User: The target is the carrier domain of the nonribosomal peptide synthetase GliP from Aspergillus fumigatus: TEREQVIAECMYTALGLDLPSASASKDFNFFAMGGNSLAALRFTSLCRERGILLTTRDLYLHPTVRGILPYARDLA

The starting design is a 94-residue minibinder: MSSLEEMIEFAKKAVEEGNVRNALLAVFGFNKAFKLDRKNKKALAVAFYLLDQLKEKFGVTLEELEAFEDSEIGQQIAQLKSPKDILEFLQENQ

How does it sit?

Reply: All structures and binding effects here are predicted, not measured. Binder helices 2, 3 and 4 cover a largely helical patch. The binder's Phe34, Leu44 and Phe48 gather around target Phe31, while its Phe28, Leu51, Leu62 and Leu65 cover target Leu38 and Leu41. Binder Asn31 hydrogen-bonds to target Ser37, binder Arg38 holds the target backbone at Phe31, Gly34 and Gly35, and binder Glu66 and Glu69 form salt bridges with target Arg42.

User: Does the binder mutant p.Val27Phe show enhanced predicted affinity over the starting design?

Reply: Yes, enhanced. Val27, on helix 2, only grazes target Ser37, whereas phenylalanine lies against both Ser37 and Leu38. Binder Lys55 also gains contact with target Leu41. The larger ring probably fills space that valine leaves empty. This mutant becomes the current lead.

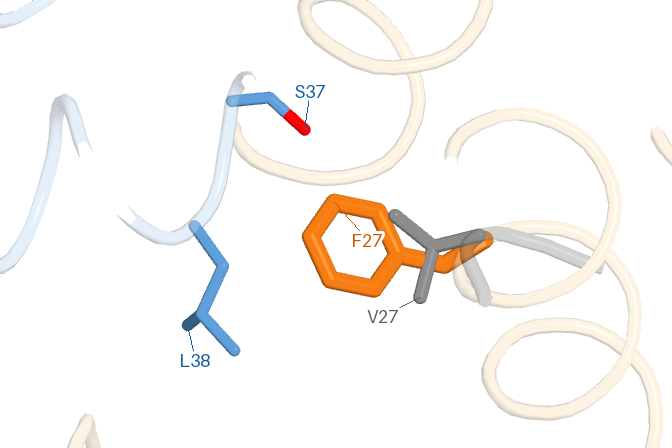
The p.Val27Phe replacement beside target Ser37 and Leu38, with the old side chain gray, the new one orange and target residues blue. Each close-up shows one of several predicted models, with close polar atoms joined by dashes; a bond that most other predictions lack is treated as absent in the text.

User: Do p.Phe27Arg, p.Phe34Leu and p.Phe48Trp together leave the target bound more firmly?

Reply: No, far less firmly in the prediction, which finds no reliable pose. In the current lead, binder Phe27 covers target Ser37 and Leu38, Phe34 meets target Phe31, and Phe48 nestles among target Phe31, Ser37, Ala40, Thr56 and Tyr60. Added charge, a lost ring or crowding could each be responsible.

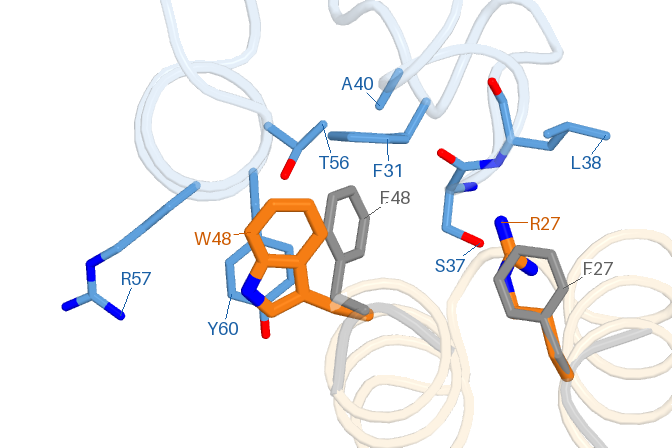
The p.Phe48Trp and p.Phe27Arg replacements laid onto the current lead's pose, near target residues including Phe31, Ser37, Leu38 and Tyr60.

User: Is the combination of p.Phe27Ser, p.Phe48Asn and p.Leu62Ile predicted to strengthen or weaken binding?

Reply: To weaken it greatly, with no dependable pose. Two binder rings give way to small polar groups, and helix 4 changes shape where Leu62 meets target Leu41 and Arg42. Lost hydrophobic packing is a plausible cause, though no single replacement can be blamed.

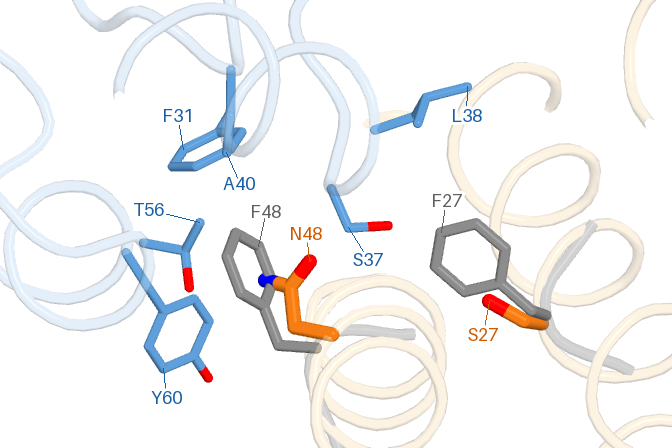
The p.Phe48Asn and p.Phe27Ser replacements laid onto the current lead's pose, near target residues including Phe31, Ser37, Leu38 and Tyr60.

User: Does p.Asn31Asp enhance affinity over the current lead?

Reply: No, predicted affinity is diminished. Binder Asn31, on helix 2, touches target Asn36 and hydrogen-bonds to Ser37. Aspartate keeps both interactions and adds bonds to the backbone of target Ser37 and Leu38, so the contacts don't explain the loss. Partly burying a charge may cost more than those bonds repay.

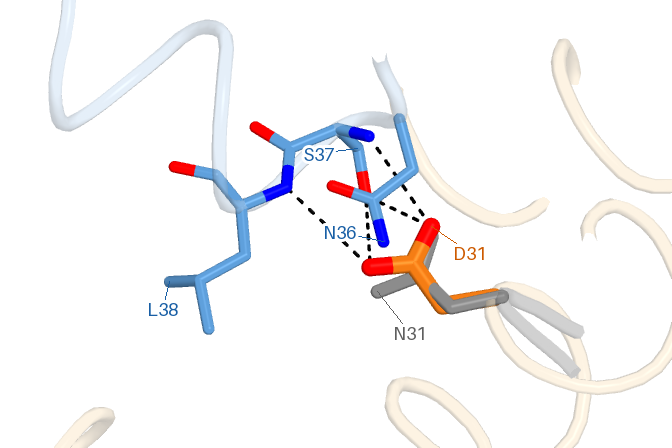
The p.Asn31Asp replacement beside target Asn36, Ser37 and Leu38.

User: I'm curious whether p.Leu44Phe holds the target more firmly.

Reply: No, it is expected to hold about as firmly. Either side chain on helix 3 rests against target Phe31 and Tyr60, so the ring seems to fit without adding anything. The current lead keeps leucine.

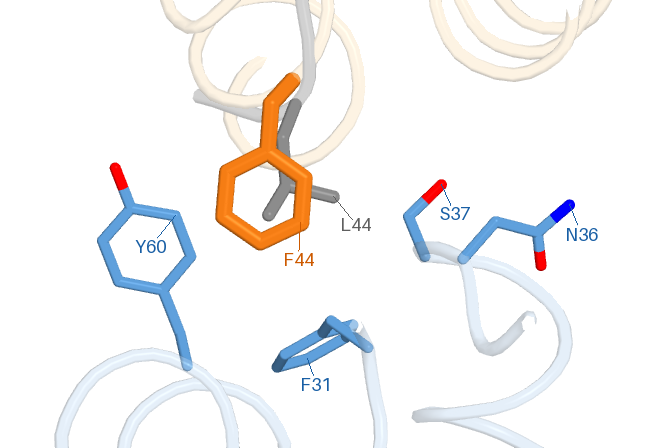
The p.Leu44Phe replacement near target Phe31, Asn36, Ser37 and Tyr60.

User: Is p.Leu65Asn predicted to strengthen or weaken binding?

Reply: To weaken it sharply. Asparagine on helix 4 still touches target Leu38, but a polar amide is probably a poor substitute for leucine against that hydrophobic side chain. Elsewhere, binder Asn31 loses contact with target Asn36, and binder Lys55 leaves target Leu41 and sits near the like-charged target Arg48.

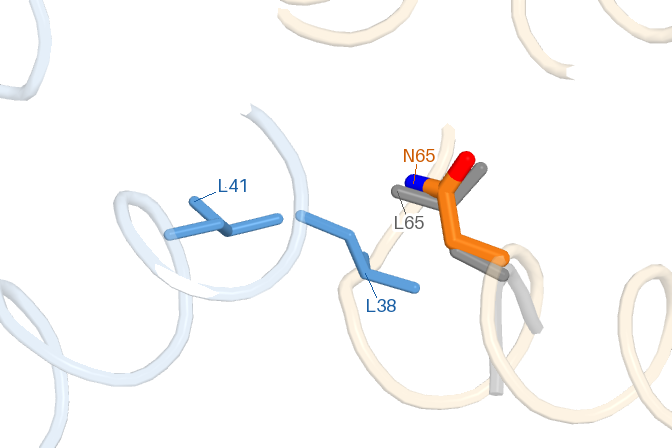
The p.Leu65Asn replacement near target Leu38 and Leu41.

User: Does p.Gln76Lys show enhanced affinity?

Reply: No, computed affinity is comparable. Neither residue at this helix 5 position makes lasting contact with the target, which likely explains the indifference. Glutamine stays.

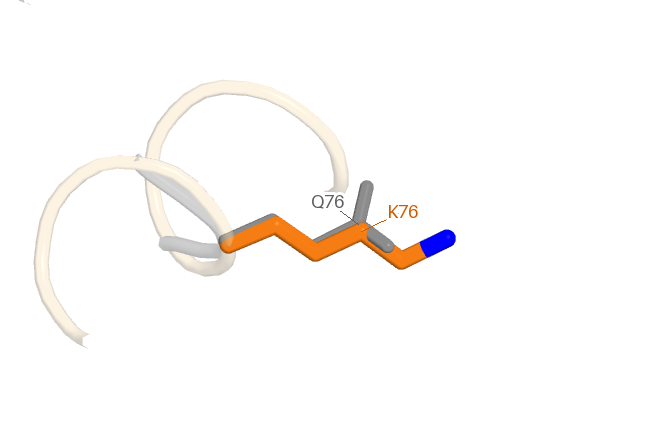
The p.Gln76Lys replacement, with no target residue close enough to draw.

User: Does p.Phe34Leu on its own leave the target bound more firmly?

Reply: No, much less firmly in the model. Binder Phe34, on helix 2, leans on target Phe31, whereas leucine meets target Asn36 instead. A new hydrogen bond from binder Asn31 to the target Ser37 backbone doesn't compensate. The pairing of aromatic rings appears important.

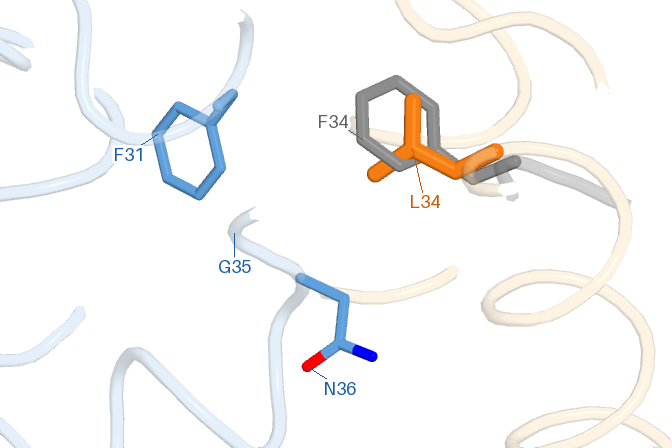
The p.Phe34Leu replacement near target Phe31, Gly35 and Asn36.

User: Would p.Lys55Glu strengthen or weaken binding?

Reply: Neither; predicted binding stays about the same. Both residues on helix 3 lie against target Leu41, suggesting that the contact uses the side chain's carbon stem and depends little on its charge. Lysine is retained.

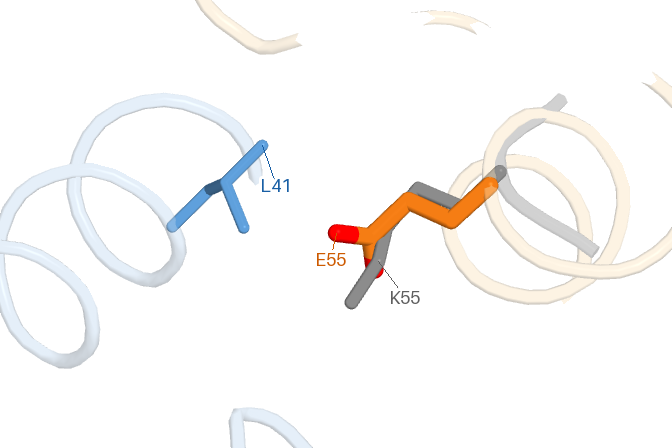
The p.Lys55Glu replacement beside target Leu41.

User: Does p.Ala47Lys enhance affinity over the current lead?

Reply: No, predicted affinity is greatly diminished, and the pose becomes uncertain. Binder Ala47, on helix 3, just brushes target Ser37. A long, charged side chain may have no room there.

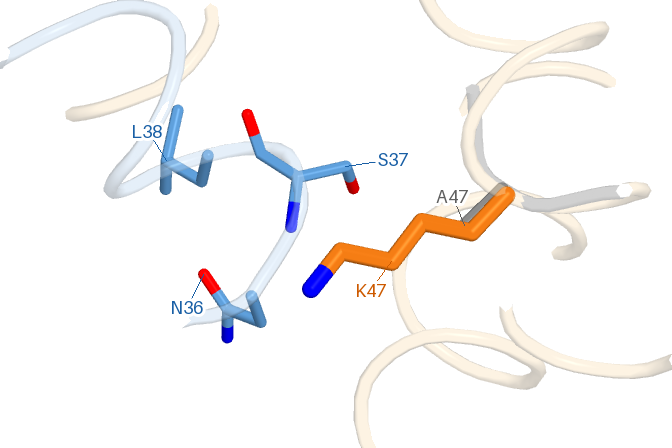
The p.Ala47Lys replacement laid onto the current lead's pose, near target Asn36, Ser37 and Leu38.

User: Does p.Ala47Leu give a firmer hold?

Reply: No, the predicted hold is far weaker, again without a trustworthy pose. Leucine is uncharged, so size looks like the shared problem. Alanine's light contact with target Ser37 need not mean there is a cavity to fill.

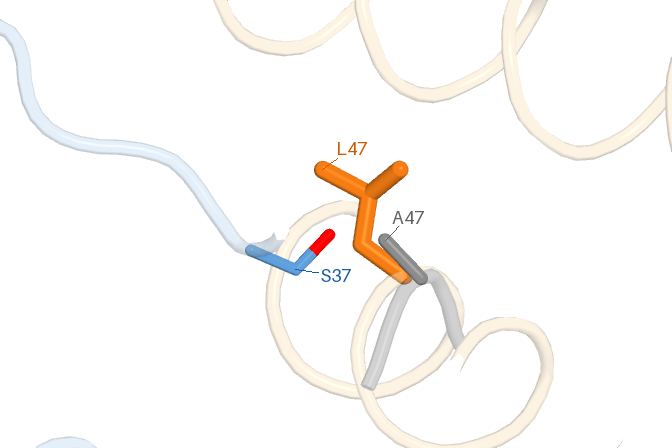
The p.Ala47Leu replacement beside target Ser37.

User: Are p.Ala47Val, p.Lys55Arg and p.Glu69Arg together predicted to strengthen or weaken binding?

Reply: To weaken it severely, leaving no convincing pose. They alter the binder's contacts with target Ser37, Leu41 and Arg42, respectively, the last by replacing a salt-bridge partner with a like charge. Branched valine would fit the pattern of crowding at position 47, but the effects cannot be separated.

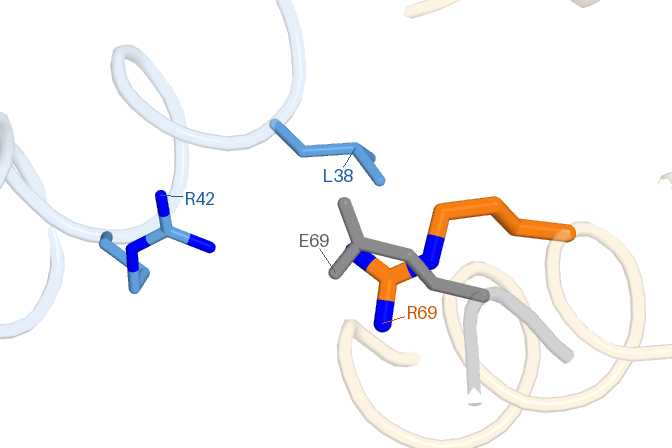
The p.Glu69Arg replacement near target Leu38 and Arg42.

User: Does p.Glu69Ile show enhanced affinity?

Reply: No, modelled affinity is diminished. This helix 4 position trades its salt bridge with target Arg42 for contact with target Leu38, while binder Phe28 loses its own contact with Leu38. Isoleucine may disturb the existing packing, though the contacts don't settle which loss matters. Glutamate stays in the current lead.

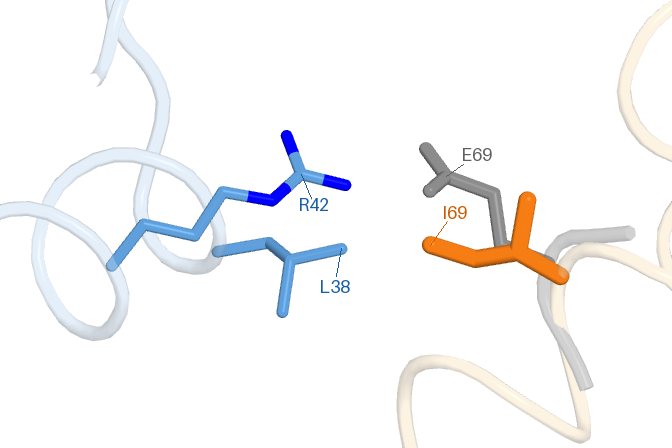
The p.Glu69Ile replacement near target Leu38 and Arg42.

User: I'm curious whether p.Leu44Trp binds the target more firmly.

Reply: No, much less firmly by prediction, and no clear pose emerges. The space beside target Phe31 and Tyr60 accepts leucine or phenylalanine, but tryptophan's double ring is probably too large.

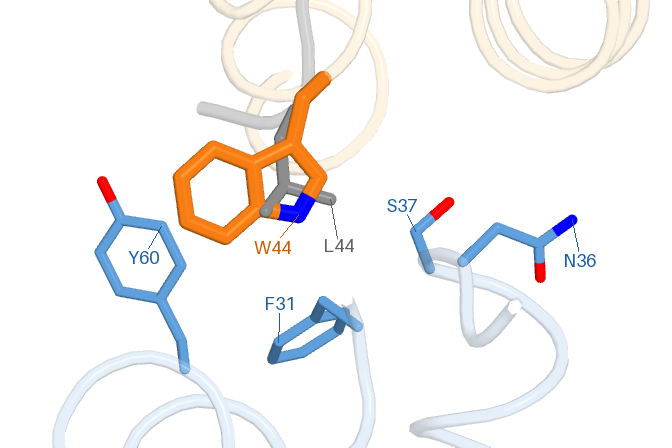
The p.Leu44Trp replacement near target Phe31, Asn36, Ser37 and Tyr60.

User: Is the combination of p.Lys35Ser, p.Lys57Arg and p.Glu69Lys predicted to strengthen or weaken binding?

Reply: To strengthen it. Binder positions 35 and 57, on helices 2 and 3, make no sustained target contact before or after. Lys69 gives up the salt bridge and lies against target Leu38, close to the like-charged Arg42, while binder Asn31 gains a hydrogen bond to the target Ser37 backbone. These contacts don't clearly explain the gain, and no replacement can be credited alone, but the position 69 salt bridge appears dispensable here. All three enter the current lead.

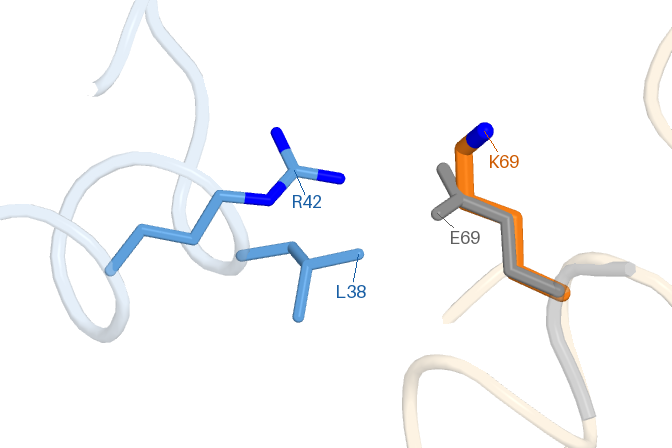
The p.Glu69Lys replacement near target Leu38 and Arg42.

User: Does p.Ala47Ser enhance affinity over the current lead?

Reply: Yes, predicted affinity is enhanced. Where alanine only grazes target Ser37, serine hydrogen-bonds to it, although binder Asn31 loses its bond to that residue's backbone. A hydroxyl seems small enough for this tight spot and supplies a polar partner. The replacement is kept.

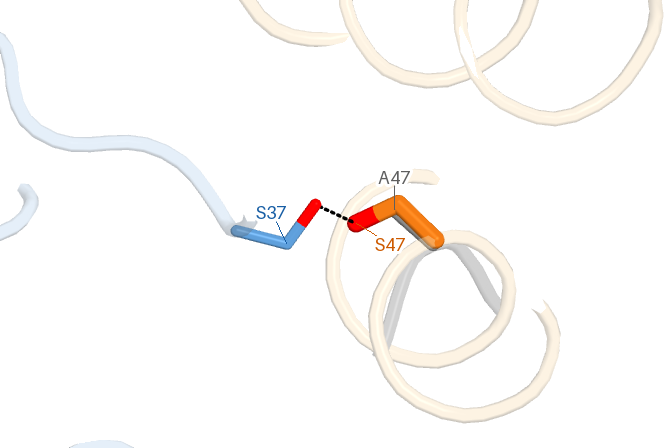
The p.Ala47Ser replacement beside target Ser37.

User: Which design is best overall?

Reply: That last mutant, which carries p.Val27Phe, p.Lys35Ser, p.Ala47Ser, p.Lys57Arg and p.Glu69Lys. It is predicted to bind far better than the starting design, with a confidently modelled interface.

Its sequence is: MSSLEEMIEFAKKAVEEGNVRNALLAFFGFNKAFSLDRKNKKALAVSFYLLDQLKERFGVTLEELEAFKDSEIGQQIAQLKSPKDILEFLQENQ

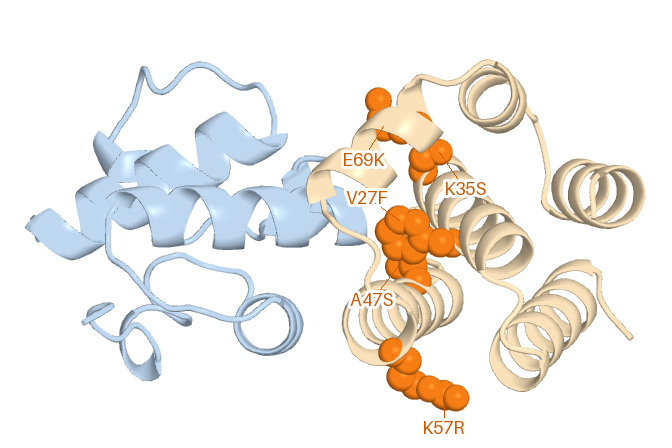
The whole final complex, with the target pale blue, the binder pale orange and side chains that differ from the start as orange spheres.

User: What does this target want from a binder?

Reply: The predictions favor well-fitted hydrophobic packing around target Phe31 and Leu38. On the binder, that means phenylalanine at 27 and 34, leucine at 65, and leucine or phenylalanine at 44. Target Ser37 suits compact, neutral hydrogen-bonding partners, namely binder Asn31 and Ser47.

Binder Phe28, Arg38, Phe48, Leu51, Leu62 and Glu66 keep their contacts in the final design, though none is tested alone. Binder positions 55 and 76 tolerate the charge changes tried, and lysine at 69 is favored only as part of a combination.

The predictions argue against bulk at 47, tryptophan at 44, leucine at 34, aspartate at 31, asparagine at 65 and isoleucine at 69. Extra contacts seem to help only when a side chain's size and polarity suit its surroundings.